# A nanobody interface with the class H tetracycline repressor

The target was tetracycline repressor protein class H, from Actinomycetes: MPESAPRVPESAPRRRSRASAGLPPITADKIVDAAVDLTAEHGLDGWSIRQIATRLDVWPGVVAHHVGDREAVVMAVTDRIVGRIPVPGADVPWRDWFRQLMFEGRAVLKEYPGVARRLVVVGPNVPSALATIDAGIRVLQAAGFGSRATEIYRYLLNSAFMLVAVEDDRGSFFPSARADMGRTMAAFAQDKDRPGLAAAGEQALSRSKDTAEQDLAFFRLTVERSLDGAEALLKG

The starting binder was a nanobody (VHH) of 116 residues: QLQLVESGGGLVQAGGSMRLSCAASGSIKDFLVGWHRQAPGKQRELVAAIRFSRTTYDDSVKGRFTISRDNTKNTVYLQMNSLKVEDTAVYYCARGERRNSKPDYWGQGTQVTVSS

The two are predicted to dock like this:
């Protein structure tokens, strides 16, 4: 790393040092805080290192120095956000333990579009997730899942968080898709030759237009049915 | 369609307290519900929000206002203490997906006036 400061043309406006302005030095923690705020505003993929630097009134090199490249910042942001998810107590029975974690996880992740997708695609490879993973696997071991505990942990969490990721992407990139599909299906409500399409069409005509309610209802359905499915694997 | 109806507004002296209620025509469990306010000549701003067990507050009301809900009554409350003249506004209940997105449903609003 060069020891010299970046060159600034003599006639260009100069950025005052934080020390000369009486401000505390910038920290990695402040950089991650700014990136978390930008994630809430624009999604995990919707900001740049330069935007973080601008938010903090520092040069982009300061961000790189304290935290690293964009990937390092994304990992730090993900770690911070995952750390906000409450972990149920060890004495909570396994169904309630996972139900609580999945609903609490959704509540946190819905505020930060893109983080759920990262957790599902890349995995929870951040320090804040380690205690939760250990606790959840141990809860399943105690419930009788034995050697399948790790697989069931992944099944339950991914089933729930995949839905959050889909909700984020739909809201960000495909806001009219649900309405468009609904209109397409509604055209078949009277189709006597294809009763499956007729059933889908009738449902499309009768269902609530409240997309938030639809998403929450489907999330709840998936949570409960995934827990039912996992329970079916236990020896009774 | 979800209906949101605010009540509890009125005139109160500075330093006083008031509780606003927002009754929903359907379940608000697990949805993001918030209180917004619009002072004369100002933009509508989020004051407090609740989803599940999580609450958030605008800095101007932290420590003075408390948001809560009763899921059995489908009602969200805003307890406002140590009221200031600057708190004078129309207060709106709203339901949405995220704090940083526009709400899906709005109530009609209730006037809160804080006199010196």
């Amino acid at each position: 790393m060069p020891e010299s400061a970046p060159r600034v043309p003599e006639s260009a406006p100069r950025r005052r040092s934080r020390a000369s302005a009486g401000l505390p030095p910038i920290t990695a923690d402040k950089i991650v805080d700014a990136a978390v705020d930008l994630t809430a505003e624009h999604g995990l993929d919707g900001w740049s290192i330069r935007q973080i630097a601008t938010r903090l009134d520092v040069w982009p090199g300061v961000v790189a120095h304290h935290v690293g490249d964009r990937e390092a910042v994304v990992m730090a942001v993900t770690d911070r956000i995952v750390g906000r998810i409450p972990v149920p107590g060890a004495d909570v029975p396994w169904r309630d333990w996972f139900r609580q974690l999945m609903f609490e996880g959704r509540a946190v992740l819905k505020e930060y579009p893109g983080v759920a997708r990262r957790l599902v695609v890349v995995g929870p490879n951040v320090p804040s997730a380690l205690a939760t993973i250990d606790a959840g696997i141990r809860v399943l071991q105690a419930a009788g899942f034995g050697s399948r505990a790790t697989e069931i942990y992944r099944y339950l969490l991914n089933s729930a968080f995949m839905l959050v990721a889909v909700e984020d992407d739909r809201g960000s990139f495909f806001p009219s898709a649900r309405a468009d599909m609904g209109r397409t299906m509604a055209a078949f409500a009277q189709d006597k030759d294809r009763p499956g399409l007729a059933a889908a069409g009738e449902q499309a005509l009768s269902r609530s237009k409240d997309t938030a309610e639809q998403d929450l209802a489907f999330f709840r359905l998936t949570v409960e049915r995934s827990l039912d499915g996992a329970e079916a694997l236990l020896k009774g | 369609q979800l209906q949101l109806v605010e009540s509890g507004g009125g005139l109160v002296q500075a330093g006083g307290s008031m509780r606003l209620s927002c009754a929903a025509s359907g379940s608000i469990k697990d949805f993001l519900v918030g209180w917004h306010r619009q002072a004369p000549g100002k933009q509508r701003e989020l004051v407090a929000a609740i989803r599940f067990s999580r609450t958030t507050y605008d800095d101007s009301v932290k420590g003075r206002f408390t948001i809560s809900r009763d899921n059995t009554k489908n009602t969200v409350y805003l307890q406002m203490n140590s009221l200031k003249v600057e708190d004078t506004a129309v207060y709106y209940c709203a339901r949405g997906e995220r704090r940083n997105s526009k709400p899906d449903y709005w109530g009609q609003g209730t006037q809160v006036t804080v006199s010196s």

Residues are numbered sequentially along each chain, not by an antibody convention. Nothing was measured at the bench: all structures and all changes in binding were computed predictions.

## The site

The site combined helices and loops from several stretches of the target. One ran from Phe103 to Pro113, placing nonpolar surface beside the charges of Glu104, Lys110 and Glu111. Another comprised the loop residue Asp210 and the following helix, which carried Ala212, Glu213, Leu216 and Arg220. Ala40 and Glu41 supplied a further helical patch.

Of the nanobody's three binding loops, CDR1 faced the target's Leu216 helix, CDR2 faced its Phe103 helix, and CDR3 reached all three regions. Each trial was made from the best design so far, called the reference, and compared with it.

## The CDR2 face and the middle of CDR3

Trial 1 changed Leu's fellow hydrophobic residue at the centre of CDR2, making the edit Phe52 to Leu. The phenylalanine had rested against target Phe103 and Glu104. Set against the starting design, the variant was predicted to bind far better, and it became the reference. Leucine kept both contacts and also reached target Ala107. A smaller, branched side chain probably fitted this helical surface more closely than a flat ring.

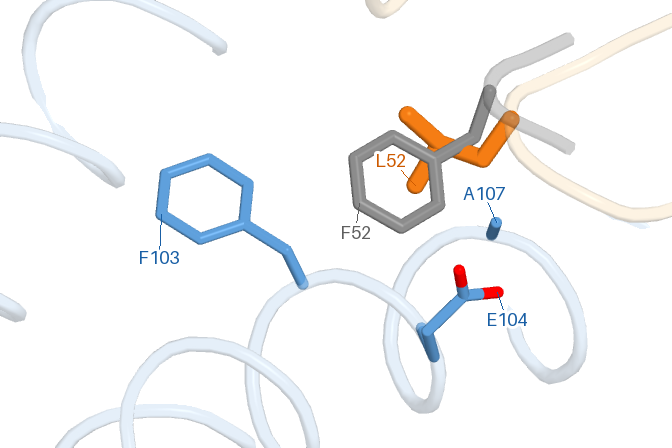
Phe52 to Leu, with the old side chain in gray, the new one in orange, and target Phe103, Glu104 and Ala107 in blue. Each close-up shows one of several predicted models, with close polar atoms joined by dashes; a bond that most other predictions lack is treated as absent in the text.

Trial 2 changed Asn100 to Phe in CDR3, where the asparagine had formed a hydrogen bond to the backbone of target Ala40. When the edit was introduced, predicted binding improved, and Phe100 was carried forward with Leu52. The ring lay against target Ala40 and Glu41. Covering this patch may have been worth more than a hydrogen bond for which water could compete.

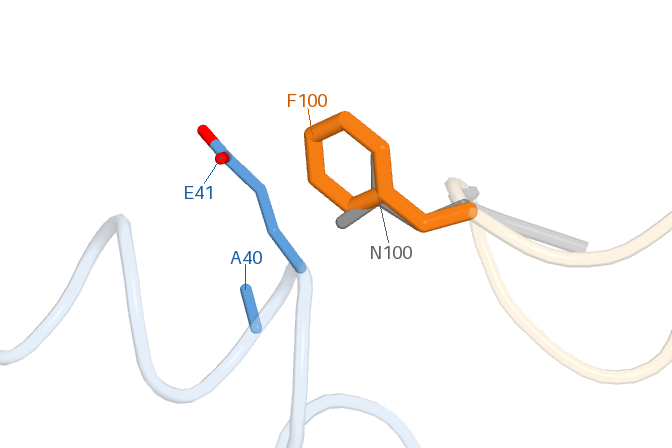
Asn100 to Phe, beside target Ala40 and Glu41.

Trial 3 examined Phe100 to Ser together with Lys102 to Pro. Phe100 had covered target Ala40 and Glu41, whereas Lys102 had no lasting contact with the target. Predicted binding was diminished, and the pair was not kept. Serine restored the hydrogen bond to the Ala40 backbone, and proline found no steady partner. Loss of the ring's packing would agree with trial 2, although proline could also have altered the loop.

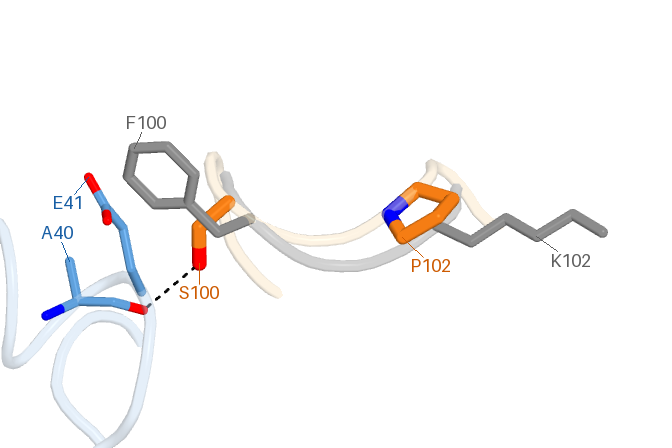
Phe100 to Ser and Lys102 to Pro, with target Ala40 and Glu41.

Trial 4 changed Arg54 to Gly in CDR2. The arginine had touched target Val108 and Arg84, bringing two positive charges close together. In modelled binding the variant was about equal to the reference, which was retained. Glycine made no steady contact, and binder Ser53 exchanged its hydrogen bond to target Glu104 for contact with Ala107 and Val108. Relief of charge repulsion may have offset the lost packing.

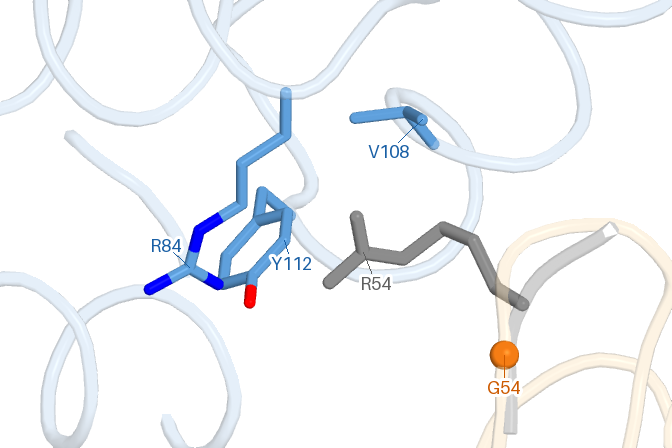
Arg54 to Gly, with target Arg84, Val108 and Tyr112.

## Arginines facing the target's acidic residues

Trial 5 changed Arg95 to Gln at the base of CDR3, where the arginine had formed a salt bridge with target Asp210. With this edit, predicted binding declined sharply, and the reference stood. Glutamine had no stable partner on the target. Being shorter and neutral, it could not replace the ion pair, which was probably especially useful because the binder's own Asp104 also lay near Asp210.

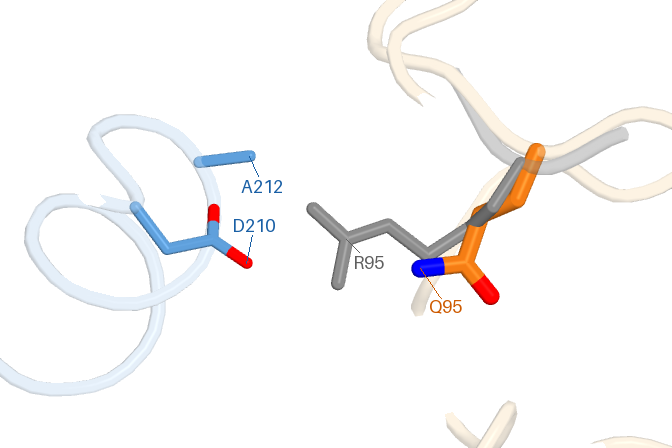
Arg95 to Gln, with target Asp210 and Ala212.

Trial 6 examined Arg95 to Asn with Phe100 to Gly. The old residues had engaged target Asp210 and the Ala40 patch, respectively. Computed binding was greatly diminished, and neither edit was kept. The variant could not be placed reliably on the target, so its contacts were unknown. Earlier trials had favored both of the removed side chains, and both losses plausibly contributed.

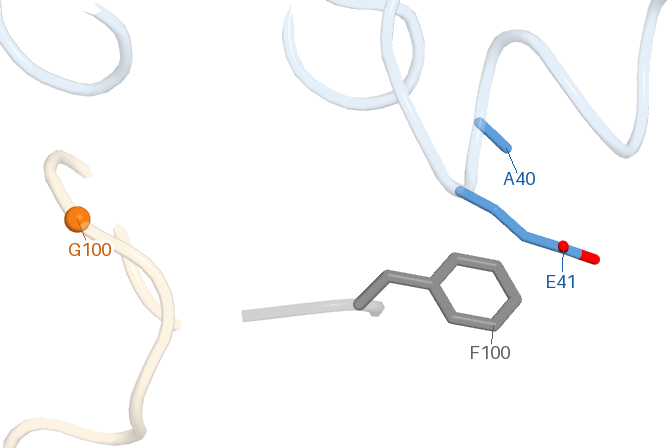
Phe100 to Gly, with the variant overlaid on the reference pose beside target Ala40 and Glu41.

Trial 7 combined Arg51 to Thr in CDR2 with Phe100 to Ser. Arg51 had lain against target Ala107 and paired with Glu111, while Phe100 had covered target Ala40 and Glu41. Set against the reference, the variant was far inferior in predicted binding and was dropped. No dependable arrangement of the complex emerged. Ser100 had accompanied a smaller decline in trial 3, which suggested that short, branched threonine suited position 51 poorly, but that edit was not tested alone.

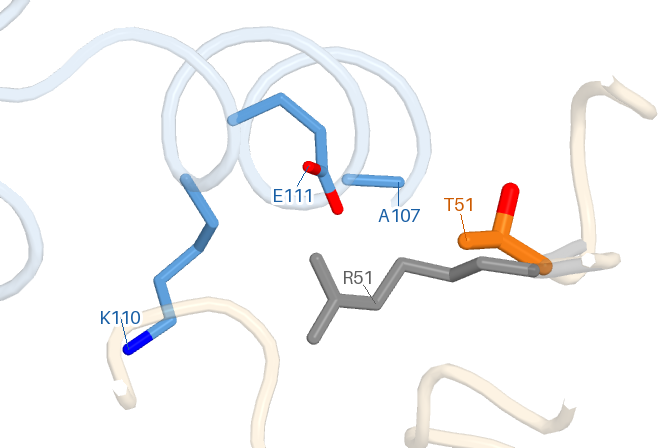
Arg51 to Thr, with the variant overlaid on the reference pose beside target Ala107, Lys110 and Glu111.

Trial 8 changed Arg99 to Asn in CDR3. In the reference, the backbone of Arg99 had formed a hydrogen bond to target Glu111. When asparagine was introduced, predicted binding fell steeply, so arginine stayed. Asn99 only grazed target Ala40, and the bond to Glu111 was gone. Binder Arg98 and Phe100 also lost contacts, despite some gains elsewhere. The arginine therefore seemed to help position this whole stretch of the loop.

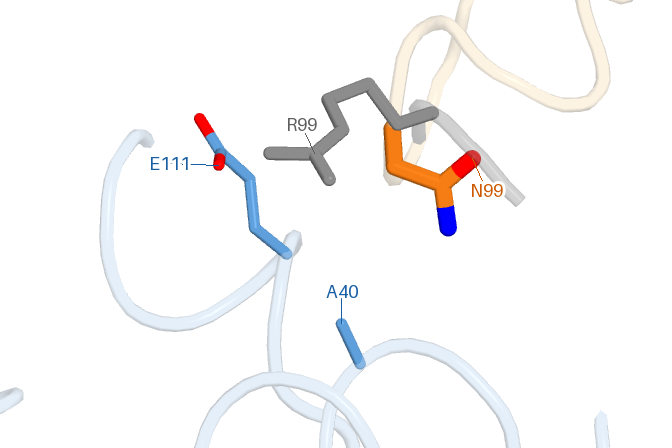
Arg99 to Asn, with target Ala40 and Glu111.

## CDR1 and the surrounding contacts

Trial 9 examined Leu32 to Asn in CDR1, where leucine had made only glancing contact with target Glu111. Modelled binding was diminished, and the edit was set aside. Asparagine gained a hydrogen bond to Glu111, but binder Arg51 now lay near the like charge of target Arg106. The new bond may not have repaid the cost of stripping water from the polar groups and disturbing their neighbors.

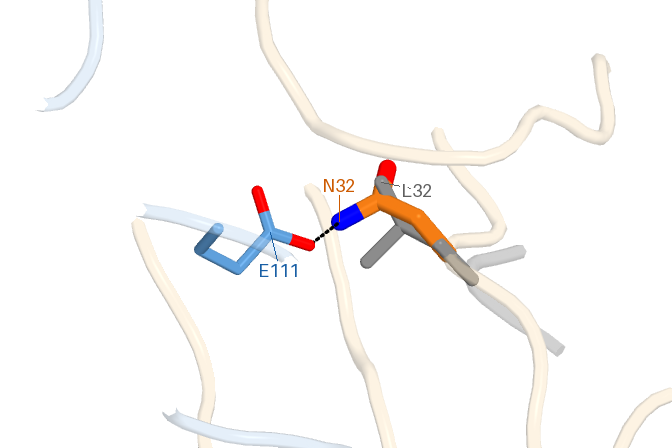
Leu32 to Asn, beside target Glu111.

Trial 10 changed Leu32 to Tyr, at the same light contact with target Glu111. The variant's predicted binding was far inferior to that of the reference, and leucine remained. Tyrosine pressed against Glu111, binder Arg51 again approached target Arg106, and binder Arg98 lost its hydrogen bond to target Ala40. Both replacements suggested that a moderately sized, nonpolar residue here supported the arrangement of nearby side chains.

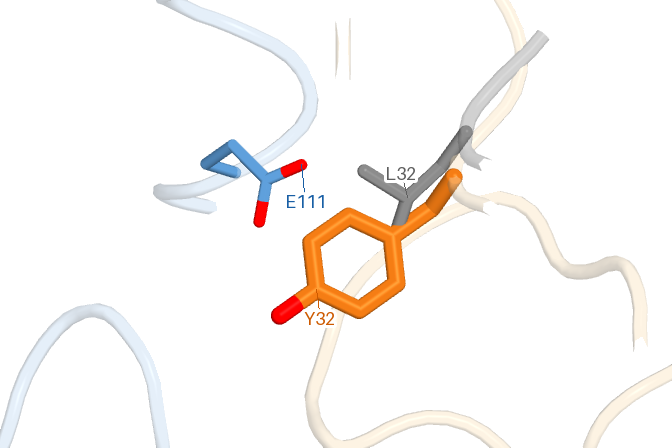
Leu32 to Tyr, beside target Glu111.

Trial 11 changed Phe31 to His. The phenyl ring had sat against Ala212, Glu213 and Leu216 on the target helix. With histidine in place, predicted binding declined greatly, and the edit was rejected. The binder's position became uncertain, leaving no contacts to interpret. A smaller, more polar ring was probably a poor match for the nonpolar surface of Ala212 and Leu216.

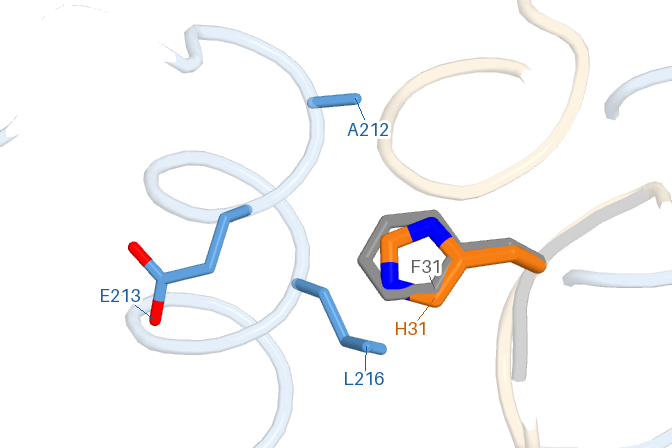
Phe31 to His, with the variant overlaid on the reference pose beside target Ala212, Glu213 and Leu216.

Trial 12 examined Asp30 to Pro with Phe100 to Asn. Asp30 had touched target Leu216 and formed a salt bridge with Arg220, while Phe100 had covered the target's Ala40 patch. Predicted binding was greatly diminished, and the reference was unchanged. Proline kept the Leu216 contact without the salt bridge. Asparagine touched Ala40 and bonded to its backbone but lost Glu41. The decline exceeded the gain from Phe100 in trial 2, so proline probably added a cost, perhaps by constraining the CDR1 backbone.

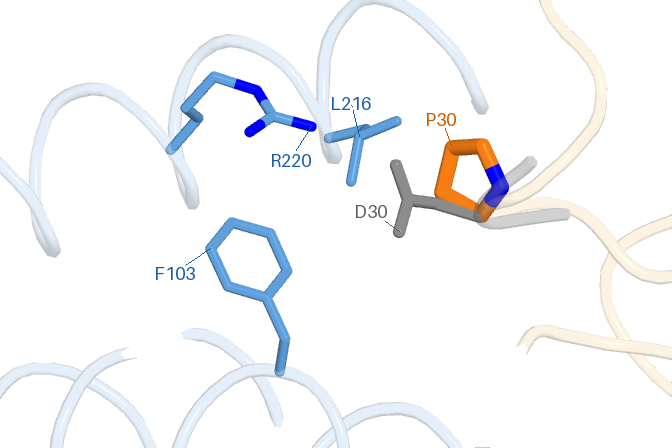
Asp30 to Pro, with target Phe103, Leu216 and Arg220.

Trial 13 changed Arg51 to Gln in CDR2, replacing the residue that touched target Ala107 and paired with Glu111. Predicted binding was essentially indistinguishable from that of the reference, which was retained. Glutamine preserved the Ala107 contact but not the salt bridge. Binder Glu97 and Arg98 gained contact with target Lys110, while binder Leu52 and Phe100 lost packing. Taken with trial 7, this suggested that reach mattered more than charge at position 51.

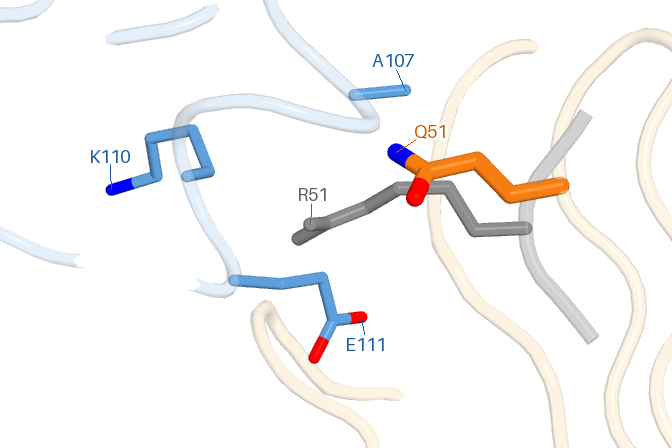
Arg51 to Gln, with target Ala107, Lys110 and Glu111.

Trial 14 combined Phe31 to Tyr with Phe100 to Glu. The two rings had rested on the target's Leu216 helix and Ala40 patch, respectively. When the pair was introduced, computed binding dropped sharply, and both edits were discarded. No trustworthy model of the complex resulted. The added hydroxyl may have been hard to accommodate, and glutamate may have repelled target Glu41, but their effects could not be separated.

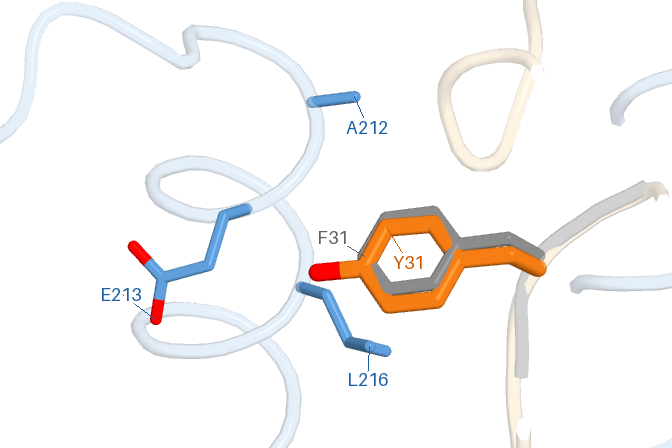
Phe31 to Tyr, with the variant overlaid on the reference pose beside target Ala212, Glu213 and Leu216.

Trial 15 examined Phe31 to Ser, again at the contact with target Ala212, Glu213 and Leu216. Predicted binding was greatly diminished, and phenylalanine stayed. This variant, too, could not be positioned with confidence. Serine offers little nonpolar surface, and the results at position 31 together suggested that the phenyl ring anchored CDR1.

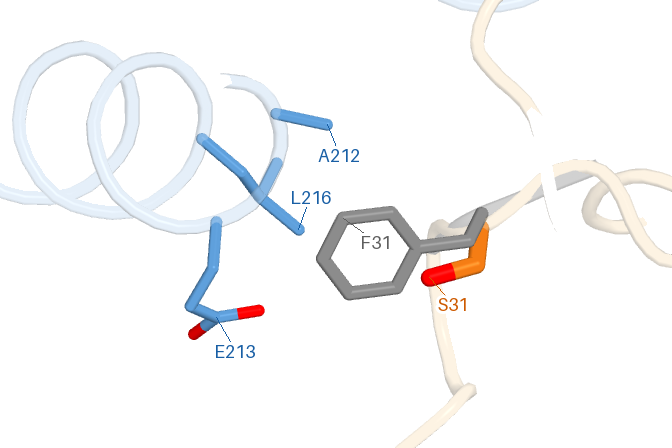
Phe31 to Ser, with target Ala212, Glu213 and Leu216.

Trial 16 combined Asp30 to Tyr with Arg54 to Ser. Asp30 had contacted target Leu216 and Arg220, and Arg54 had lain against target Arg84 and Val108. Set against the reference, the variant was superior in predicted binding, and both edits were carried forward. Tyrosine gave up the Arg220 salt bridge but spanned target Phe103 and Leu216, while serine had no persistent contact. Binder Leu32 and Arg51 also settled against target Glu111 and Lys110, respectively. Because removing Arg54 had made little difference in trial 4, the new aromatic packing was a plausible explanation, although neither edit was tested alone.

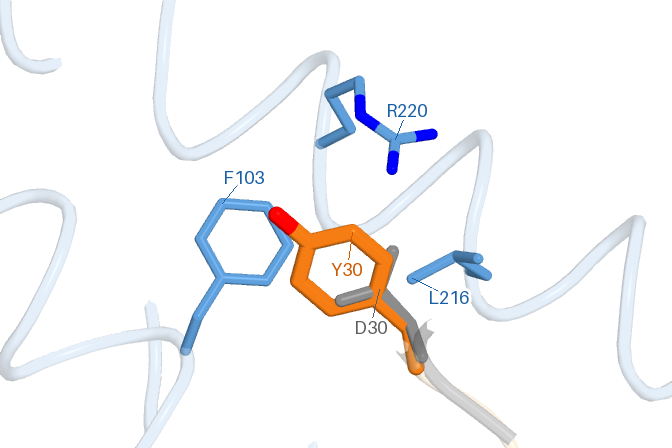
Asp30 to Tyr, with target Phe103, Leu216 and Arg220.

## The flanks of CDR3

Trial 17 combined Arg98 to Trp with Asp104 to Tyr. Arg98 had bonded to the backbone of target Ala40 and touched Glu111 and Pro113, while Asp104 had sat near the like charge of target Asp210. When the edits were introduced, predicted binding declined steeply, and neither was kept. The complex was too uncertain for its contacts to explain the result. Two bulky rings may have crowded the loop, outweighing any relief of repulsion.

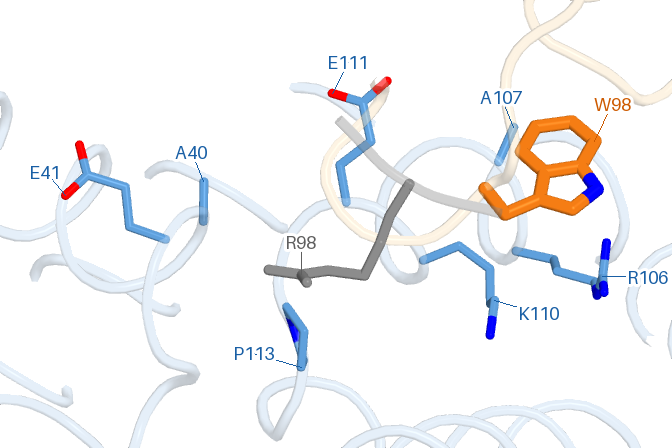
Arg98 to Trp, with the variant overlaid on the reference pose among target residues including Ala40, Lys110, Glu111 and Pro113.

## The whole interface

The best design was the variant from trial 16: QLQLVESGGGLVQAGGSMRLSCAASGSIKYFLVGWHRQAPGKQRELVAAIRLSSTTYDDSVKGRFTISRDNTKNTVYLQMNSLKVEDTAVYYCARGERRFSKPDYWGQGTQVTVSS

It carried Asp30 to Tyr, Phe52 to Leu, Arg54 to Ser and Asn100 to Phe. Its interface was modelled with confidence, and it was predicted to bind far better than the starting design.

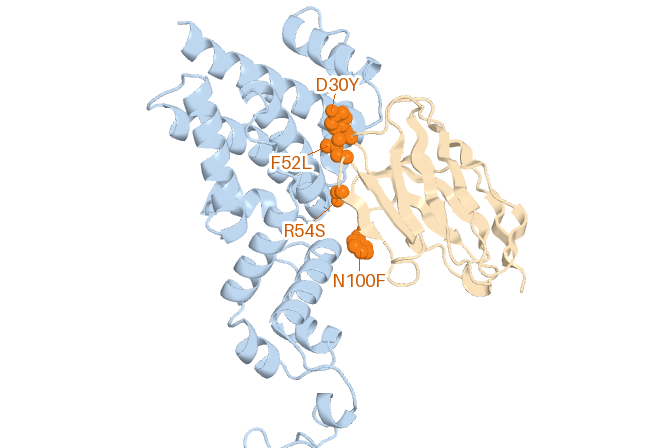
The final complex, with the target in pale blue, the binder in pale orange, and the side chains that differ from the start as orange spheres.

The predictions favored a binder that laid well-fitted hydrophobic side chains on the target's helices: Phe31 against Ala212 and Leu216, Leu52 against Phe103 and Ala107, and Phe100 against Ala40 and Glu41. In the best design, binder Tyr30 also linked target Phe103 and Leu216. Opposite the target's acidic residues, the predictions favored long, positive side chains, with Arg95 facing Asp210 and Arg99 facing Glu111. Binder Glu97 and Tyr105 also engaged target Lys110 and Asp210, respectively, but were never varied.

Binder position 54 tolerated small residues, and position 51 accepted glutamine. The predictions argued against replacing Phe31 with a more polar residue, exchanging Arg95 or Arg99 for a shorter neutral one, or putting a polar or bulky residue in place of Leu32. Proline at position 30 and the paired aromatics at 98 and 104 were also disfavored, though only in combined edits. On this surface, predicted binding gained more from close nonpolar fit than from an added hydrogen bond, provided that Arg95 and Arg99 remained in place.